# Designing a minibinder for a Gordonibacter transcriptional regulator

A methionine on the target sits among side chains from the first and third helices of the starting binder, with a phenylalanine beside it. The target is a helix-turn-helix transcriptional regulator from Gordonibacter sp., possibly just one domain of it, and the binder has 92 residues. Every structure and outcome here is computed, not measured.

Target: MLTIAAVFALNESTFAQRRIFADLDLSMPEQSMFASIDAGCTTLGQQRGLTTREVEVLQLLCKGRSTSYIAESLFISENTVRSHAKHIYAKLDVHSKQKILDLIAAH

Starting binder: MSARFSREERRLLADLIQAANDYFNGKRAHENMEALREIILAILRRIPRERAARYIRELVQYYADLFGSDKVGRLLDFVAEVFAEYEREAAQ

Predicted structure:
Amino acid sequence: MLTIAAVFALNESTFAQRRIFADLDLSMPEQSMFASIDAGCTTLGQQRGLTTREVEVLQLLCKGRSTSYIAESLFISENTVRSHAKHIYAKLDVHSKQKILDLIAAH
Amino acid sequence: MSARFSREERRLLADLIQAANDYFNGKRAHENMEALREIILAILRRIPRERAARYIRELVQYYADLFGSDKVGRLLDFVAEVFAEYEREAAQ
Repeated sequence: MLTIAAVFALNESTFAQRRIFADLDLSMPEQSMFASIDAGCTTLGQQRGLTTREVEVLQLLCKGRSTSYIAESLFISENTVRSHAKHIYAKLDVHSKQKILDLIAAH
Repeated sequence: MSARFSREERRLLADLIQAANDYFNGKRAHENMEALREIILAILRRIPRERAARYIRELVQYYADLFGSDKVGRLLDFVAEVFAEYEREAAQ
């Protein structure tokens, strides 16, 4: 948590030193790229009959979170996360996380 | 109006997230860095410059929170090199 602010300050200084988009105001994003992923997961879940919990797991999977992180974040066991993931893959008829991102992108 | 992501934009962002996931989690750093370079360049060429830069900055912030500051420094140096390549290309 405390490292986020420090990393952000380093990012600003590094961008300025390296002249990365020096003529633009990068202080505030218009639209989060991860909001696009979250919304896509919600829509896909509605279309394919995912439960609310399965959508929450799907969102974290798409954002690169580990099984242990998801379990901790949602206050469930890792086995329960694996069970949700199995059901998600079955309901979406996919075999990989990349295929899920492909489905979200197509929507 | 709903939040607008064109089909092309959603594809590019999904590819960016996948490439970043592979880079930070993968063992094939050279190949993962090249894939990340290509998708960053594609985004800079096809998404309005201000919006592209904000996405890439958000990406860096997210992965710094997830994987710690050491890998972020390398990513920032890499991103700077890609931006410089893009700027040279655009000036021609």

Each step edits the binder and compares the result with the working design, the best so far.

## Step 1

Problem: Binder E58 lies against target S32, M33 and F34, hydrogen-bonding to S32 and the M33 backbone. Is the E58R version a better binder?

Solution: No, it is predicted to be poorer, and its placement is uncertain. Glutamate can accept hydrogen bonds from hydroxyls and backbone NH groups, a role arginine probably cannot fill.

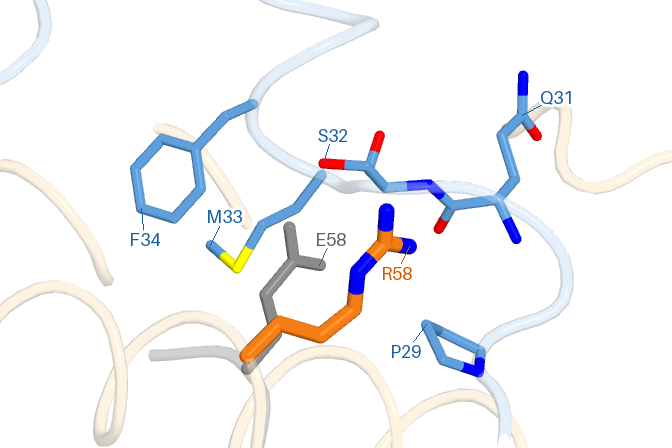
E58R overlaid on the earlier pose near target S32, M33 and F34, with the old side chain gray, the new one orange and the target blue. The close-ups each come from a single predicted structure, whose polar contacts are dashed; the text counts only contacts that most of the models share.

## Step 2

Problem: Binder A80 rests on target R18, while binder E87 has no lasting contact. How would binding shift with A80M and E87W?

Solution: Hardly at all, by prediction. M80 meets target F8 and I20, and W87 grazes target I20 and L24. The binder moves, however, parting its L76 from target N11 and its F83 from target I20, so gains and losses may cancel.

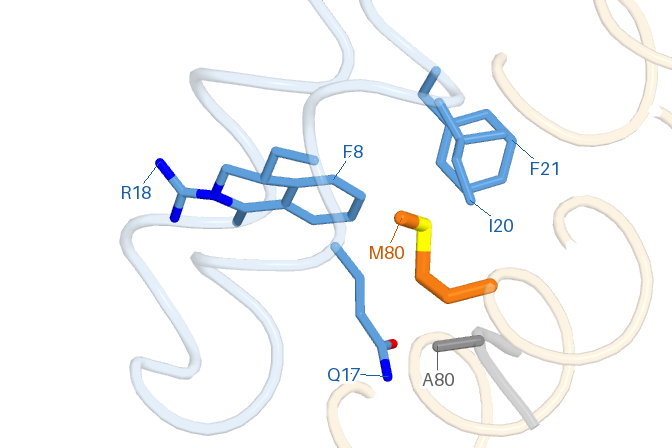
A80M near target F8, R18 and I20.

## Step 3

Problem: Binder A3, in the opening loop, brushes target Q31. What affinity change is expected for A3F?

Solution: None to speak of is expected. F3 still only brushes Q31, suggesting that the ring finds nowhere to bury itself. Binder R54 gains contact with target L24 and E30 without evident benefit.

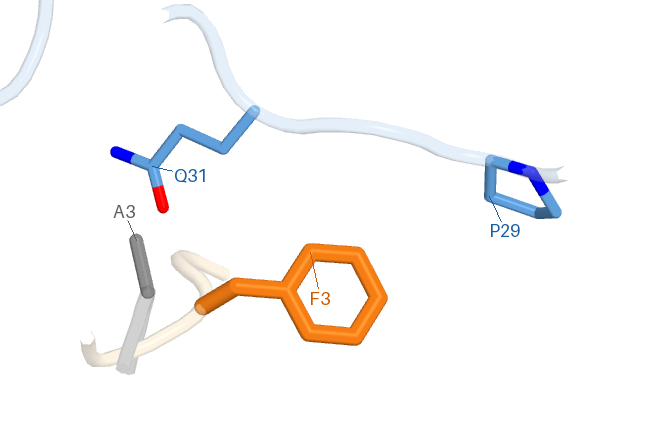
A3F near target P29 and Q31.

## Step 4

Problem: Binder N21 lightly touches target C62, K63 and G64. Would N21E strengthen binding?

Solution: No, binding is predicted to weaken, and no reliable pose emerges. Glutamate is longer, charged and unable to donate hydrogen bonds, which may suit the nearby backbone carbonyls poorly.

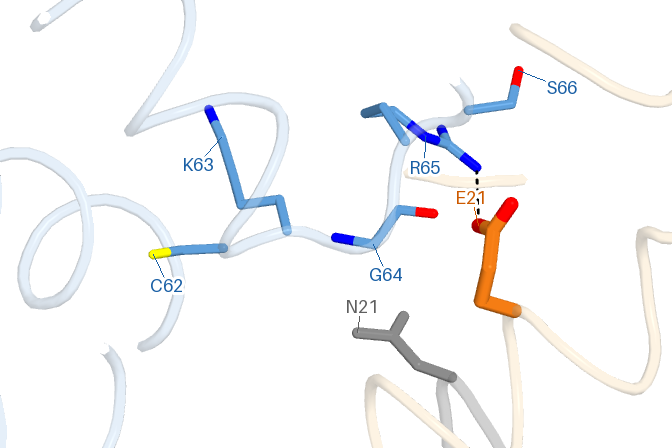
N21E near target C62, K63 and G64.

## Step 5

Problem: Binder Y62 contacts target F34, K63 and R65, hydrogen-bonding to R65 and the K63 backbone. Binder L66 also meets R65, while E87 has no regular partner. What is the impact of Y62A, L66I and E87K?

Solution: Negative, the prediction says, with the docking unresolved. Losing the tyrosine's ring and hydroxyl is a plausible cause, though the edits cannot be separated.

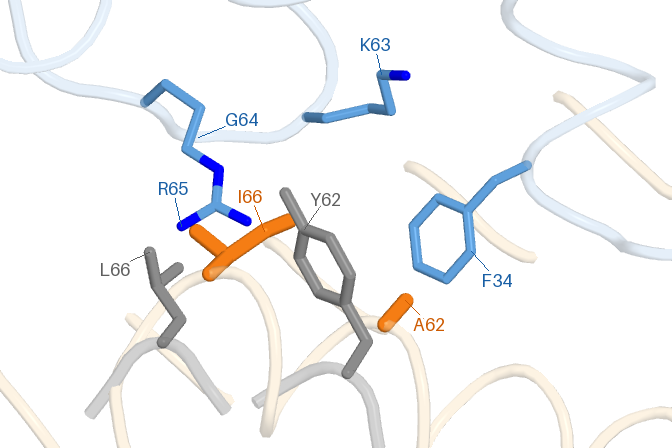
Y62A and L66I overlaid on the earlier pose near target F34, K63 and R65.

## Step 6

Problem: Binder L13 leans on target M33, and binder E58 hydrogen-bonds to target S32 and the M33 backbone. Do L13M and E58L make a better binder?

Solution: No, the predicted binder is poorer and cannot be placed reliably. L13M may contribute, but leucine, like arginine in step 1, lacks the acceptor oxygens that position 58 seems to need.

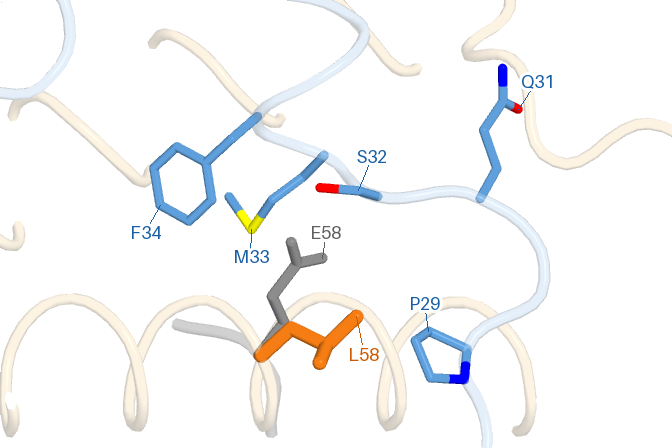
E58L overlaid on the earlier pose near target S32, M33 and F34.

## Step 7

Problem: Binder R10 hydrogen-bonds to the backbone of target H107, and binder E50 rests on target L24. How would binding shift with R10T and E50F?

Solution: It is predicted to stay about level. The pose is too uncertain to show whether both edits are harmless or offset each other.

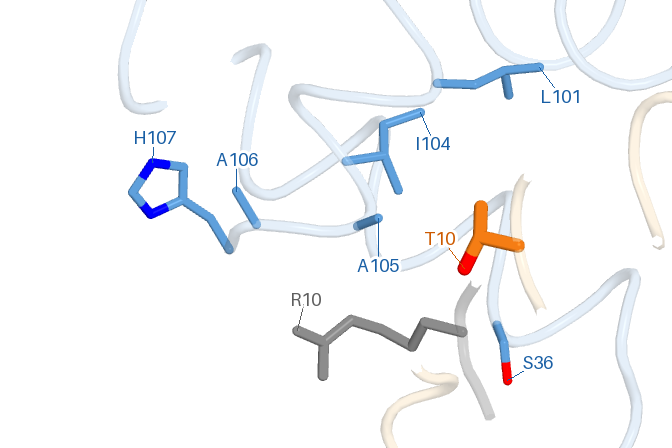
R10T near target S36, A105 and H107.

## Step 8

Problem: Binder R7 skims target A105 and A106, while binder E50 contacts target L24. What affinity change is expected for R7K and E50M?

Solution: Little or none is expected, though the new contacts are unclear. Lysine keeps the positive charge, and methionine could plausibly cover L24 as glutamate's carbon chain does.

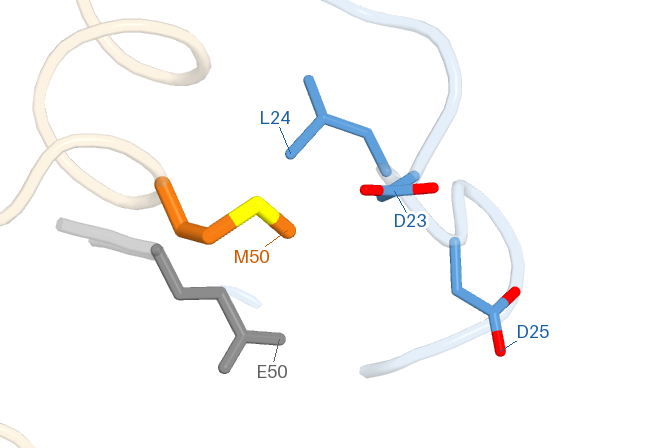
E50M near target D23, L24 and D25.

## Step 9

Problem: Binder R57 lies on target F8 and L26, forms a salt bridge with target E12 and hydrogen-bonds to the L26 backbone. Binder S69 grazes target V7. Would R57N and S69L strengthen binding?

Solution: No, predicted binding stays about the same, without a dependable pose. The contacts do not explain why so well connected an arginine can be replaced.

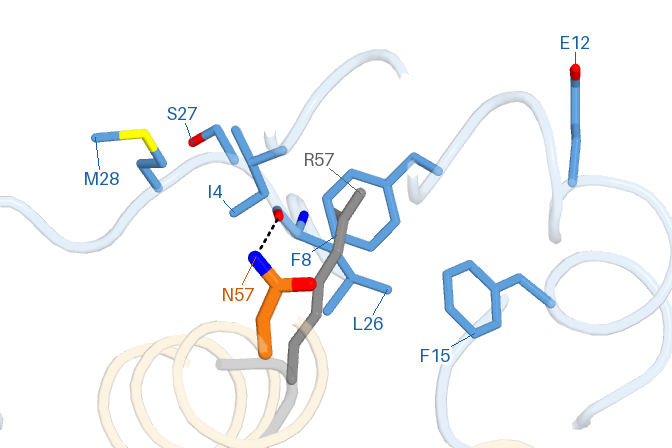
R57N near target F8, E12 and L26.

## Step 10

Problem: Binder D15 sits near the like-charged target D102, binder I17 nestles against target M33, F34 and I37, and binder V72 brushes target V7. What is the impact of D15E, I17S and V72A?

Solution: Negative, by prediction, and the binder's position is in doubt. Serine probably covers the hydrophobic patch poorly, and glutamate keeps the repelling charge, but no edit is tested alone.

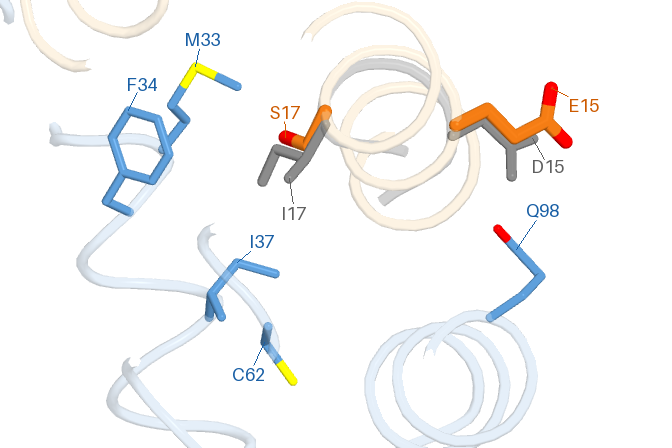
I17S and D15E overlaid on the earlier pose near target M33, F34, I37 and Q98.

## Step 11

Problem: Binder R11 contacts target A105, binder L76 meets target N11 and F15, and binder F83 lies on target I20 and F21. Do R11T, L76Q and F83W make a better binder?

Solution: No, a poorer one is predicted, with no trustworthy pose. A polar glutamine or bulky tryptophan might disturb the fourth helix's packing, or the shorter threonine might matter.

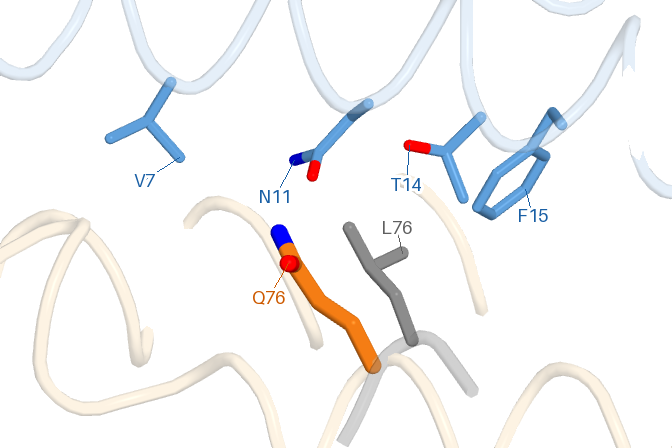
L76Q overlaid on the earlier pose near target N11 and F15.

## Step 12

Problem: Binder I17 sits against target M33, F34 and I37. How would binding shift with I17V?

Solution: It is predicted to strengthen, so I17V enters the working design. V17 keeps target F34 and I37 but leaves M33. Binder R54 gains target L24, and binder R57 loses target F8. Valine, unlike serine, stays hydrophobic, and its smaller size may ease the fit.

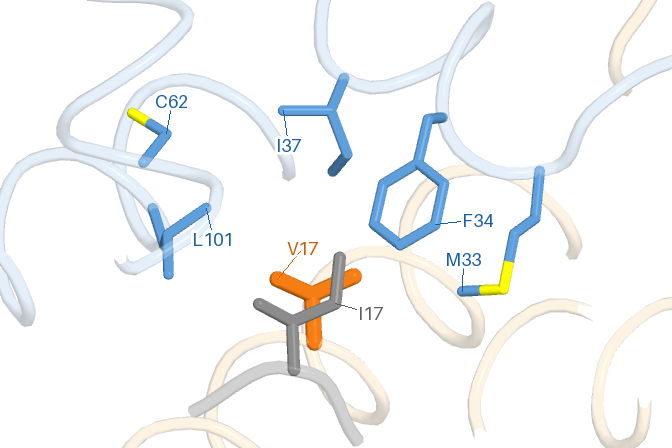
I17V near target M33, F34 and I37.

## Step 13

Problem: Binder F5 covers target Q31, A35 and S36, while binder D77 makes no persistent contact. What affinity change is expected for F5Q and D77N?

Solution: A large decrease is expected, and the arrangement is uncertain. Losing the aromatic ring seems the likelier cause, though D77N cannot be excluded.

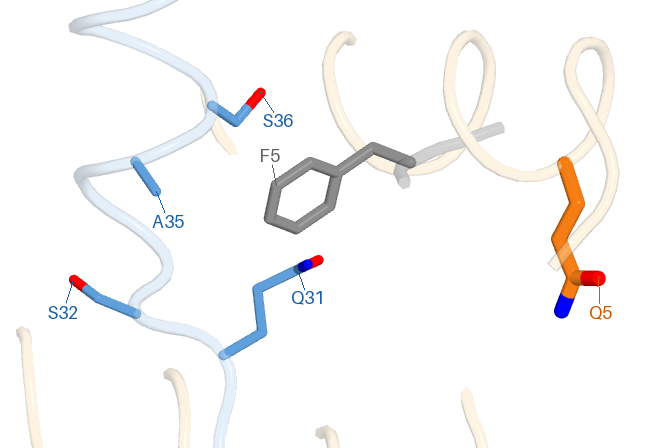
F5Q overlaid on the earlier pose near target Q31, A35 and S36.

## Step 14

Problem: Binder R10 hydrogen-bonds to the backbone of target H107. Would R10L strengthen binding?

Solution: No, predicted binding weakens sharply, and the pose is unreliable. Leucine cannot make that bond, but neither does the tolerated threonine of step 7 have arginine's reach, so the bond alone is a doubtful explanation.

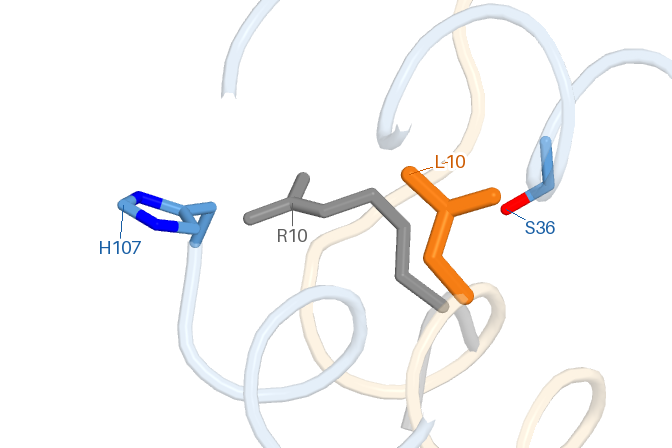
R10L overlaid on the earlier pose near target S36 and H107.

## Step 15

Problem: Binder Q18 rests on target Q98 and L101, and binder Y55 on target M33. What is the impact of Q18N and Y55H?

Solution: Positive, the prediction says, and both join the working design. N18 keeps its neighbours and adds a hydrogen bond to the Q98 backbone, while H55 only grazes M33. Binder F5 gains target S32 and M33, and binder R10 bonds to the target A105 backbone, though binder R11, L16 and L76 lose contacts. The shorter amide may be better placed, but the edits share the credit.

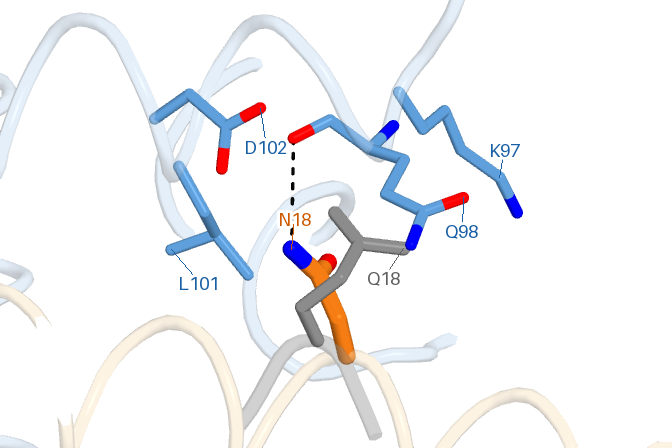
Q18N near target Q98 and L101.

## Step 16

Problem: Binder N21 now hydrogen-bonds to the backbone of target C62, while binder R51 has no consistent partner. Do N21M and R51K make a better binder?

Solution: No, a much poorer one is predicted, with its docking unsettled. R51K may contribute, but methionine, like glutamate in step 4, lacks asparagine's hydrogen-bond donor.

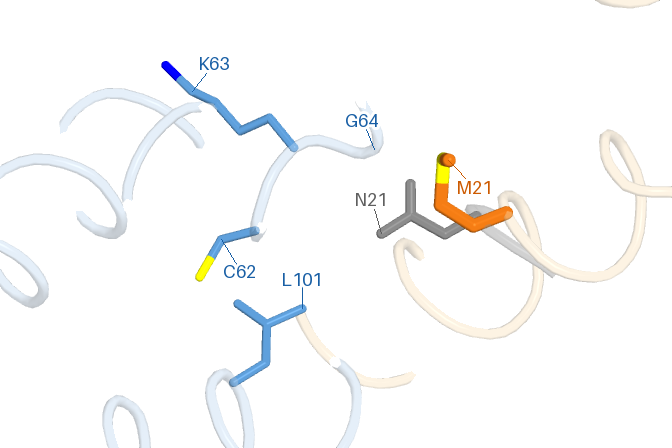
N21M overlaid on the earlier pose near target C62, K63 and G64.

## Step 17

Problem: Binder R10 lies on target A105 and bonds to its backbone. Binder R49 bonds to the backbone of target R19 and I20, and binder E50 to that of target D25 while touching L24. How would binding shift with R10H, R49K and E50N?

Solution: It is predicted to weaken greatly, leaving no convincing pose. Each side chain shortens, so backbone hydrogen bonds may fall out of reach, but the responsible edit is unknown.

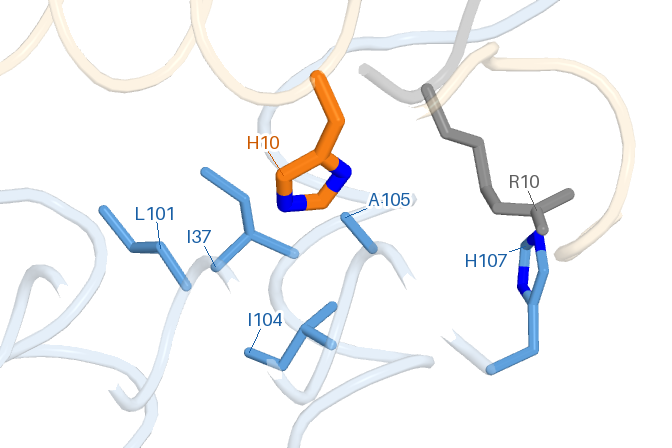
R10H near target I104, A105 and H107.

## Step 18

Problem: Binder A3 now touches target Q31 and bonds to it through its own backbone. Binder A14 contacts target L101, and binder E34 has no stable partner. What affinity change is expected for A3G, A14L and E34R?

Solution: A large increase is expected, and all three enter the working design. L14 reaches target I37, C62, L101, I104 and A105, whereas G3 and R34 make no lasting contact. Binder R11 gains target Q98 and L101, and binder D15 no longer sits near target D102. Filling the hydrophobic pocket is the likeliest reason, although A14L is not tested alone.

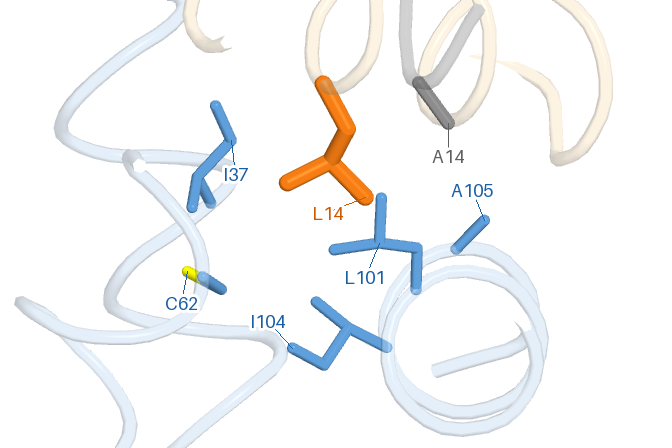
A14L near target I37, C62, L101, I104 and A105.

## Step 19

Problem: Binder R7 lies on target A105 and A106. Binder R10 contacts A105 and bonds to the target H107 backbone. Would R7P and R10L strengthen binding?

Solution: Yes, stronger binding is predicted, and both are kept. L10 settles on target S36, I37 and A105, while P7 only skims A105 and A106. Binder R54 loses target L24. Since R10L alone is harmful in step 14, its effect apparently depends on context: L14 may now support it, or proline may reshape the start of the helix.

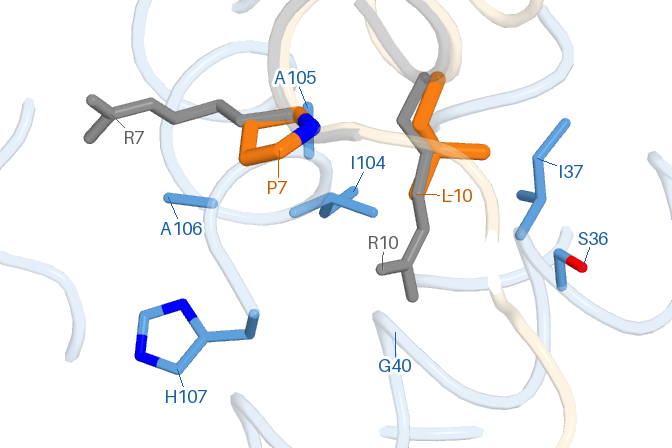
R10L and R7P near target S36, I37, A105 and A106.

## What the target wants

The best design carries A3G, R7P, R10L, A14L, I17V, Q18N, E34R and Y55H. It is predicted to bind far better than the start, and its modelled interface is confident.

Final binder: MSGRFSPEELRLLLDLVNAANDYFNGKRAHENMRALREIILAILRRIPRERAARHIRELVQYYADLFGSDKVGRLLDFVAEVFAEYEREAAQ

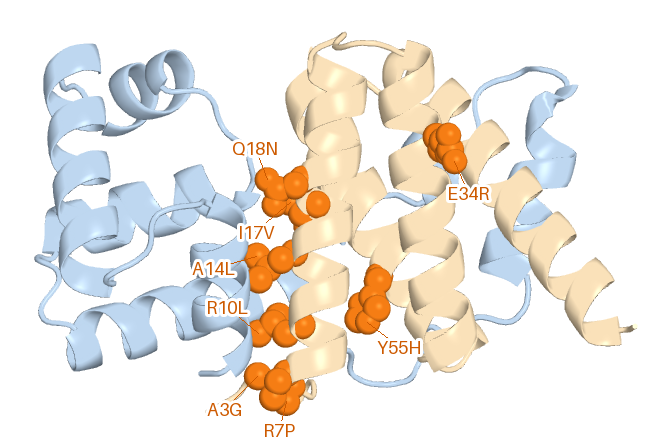
The final complex, with the target pale blue, the binder pale orange and side chains that differ from the start as orange spheres.

The predictions favor a hydrophobic face on the binder's first helix. Binder L14 fills the pocket around target I37, L101 and I104, while binder F5, L13 and V17 gather around target M33. Leucine at binder position 10 is favored only alongside P7 and the edits of steps 15 and 18.

They also favor well-placed polar groups. Binder E58 bonds to target S32 and the backbone of M33 and F34. Binder N18 bonds to the backbone of target C62 and G64, and binder N21 to target R65 and the G64 backbone. Nonpolar packing completes the interface, with binder Y62 on target F34, binder L76 on target F21 and binder F83 on target I20.

The predictions argue against replacing binder E58 or N21. With less certainty, because the edits come in groups, they disfavor polar side chains at binder positions 5, 17 and 76 and trimming Y62 to alanine. Extra bulk at binder positions 3, 80 and 87 brings no predicted gain.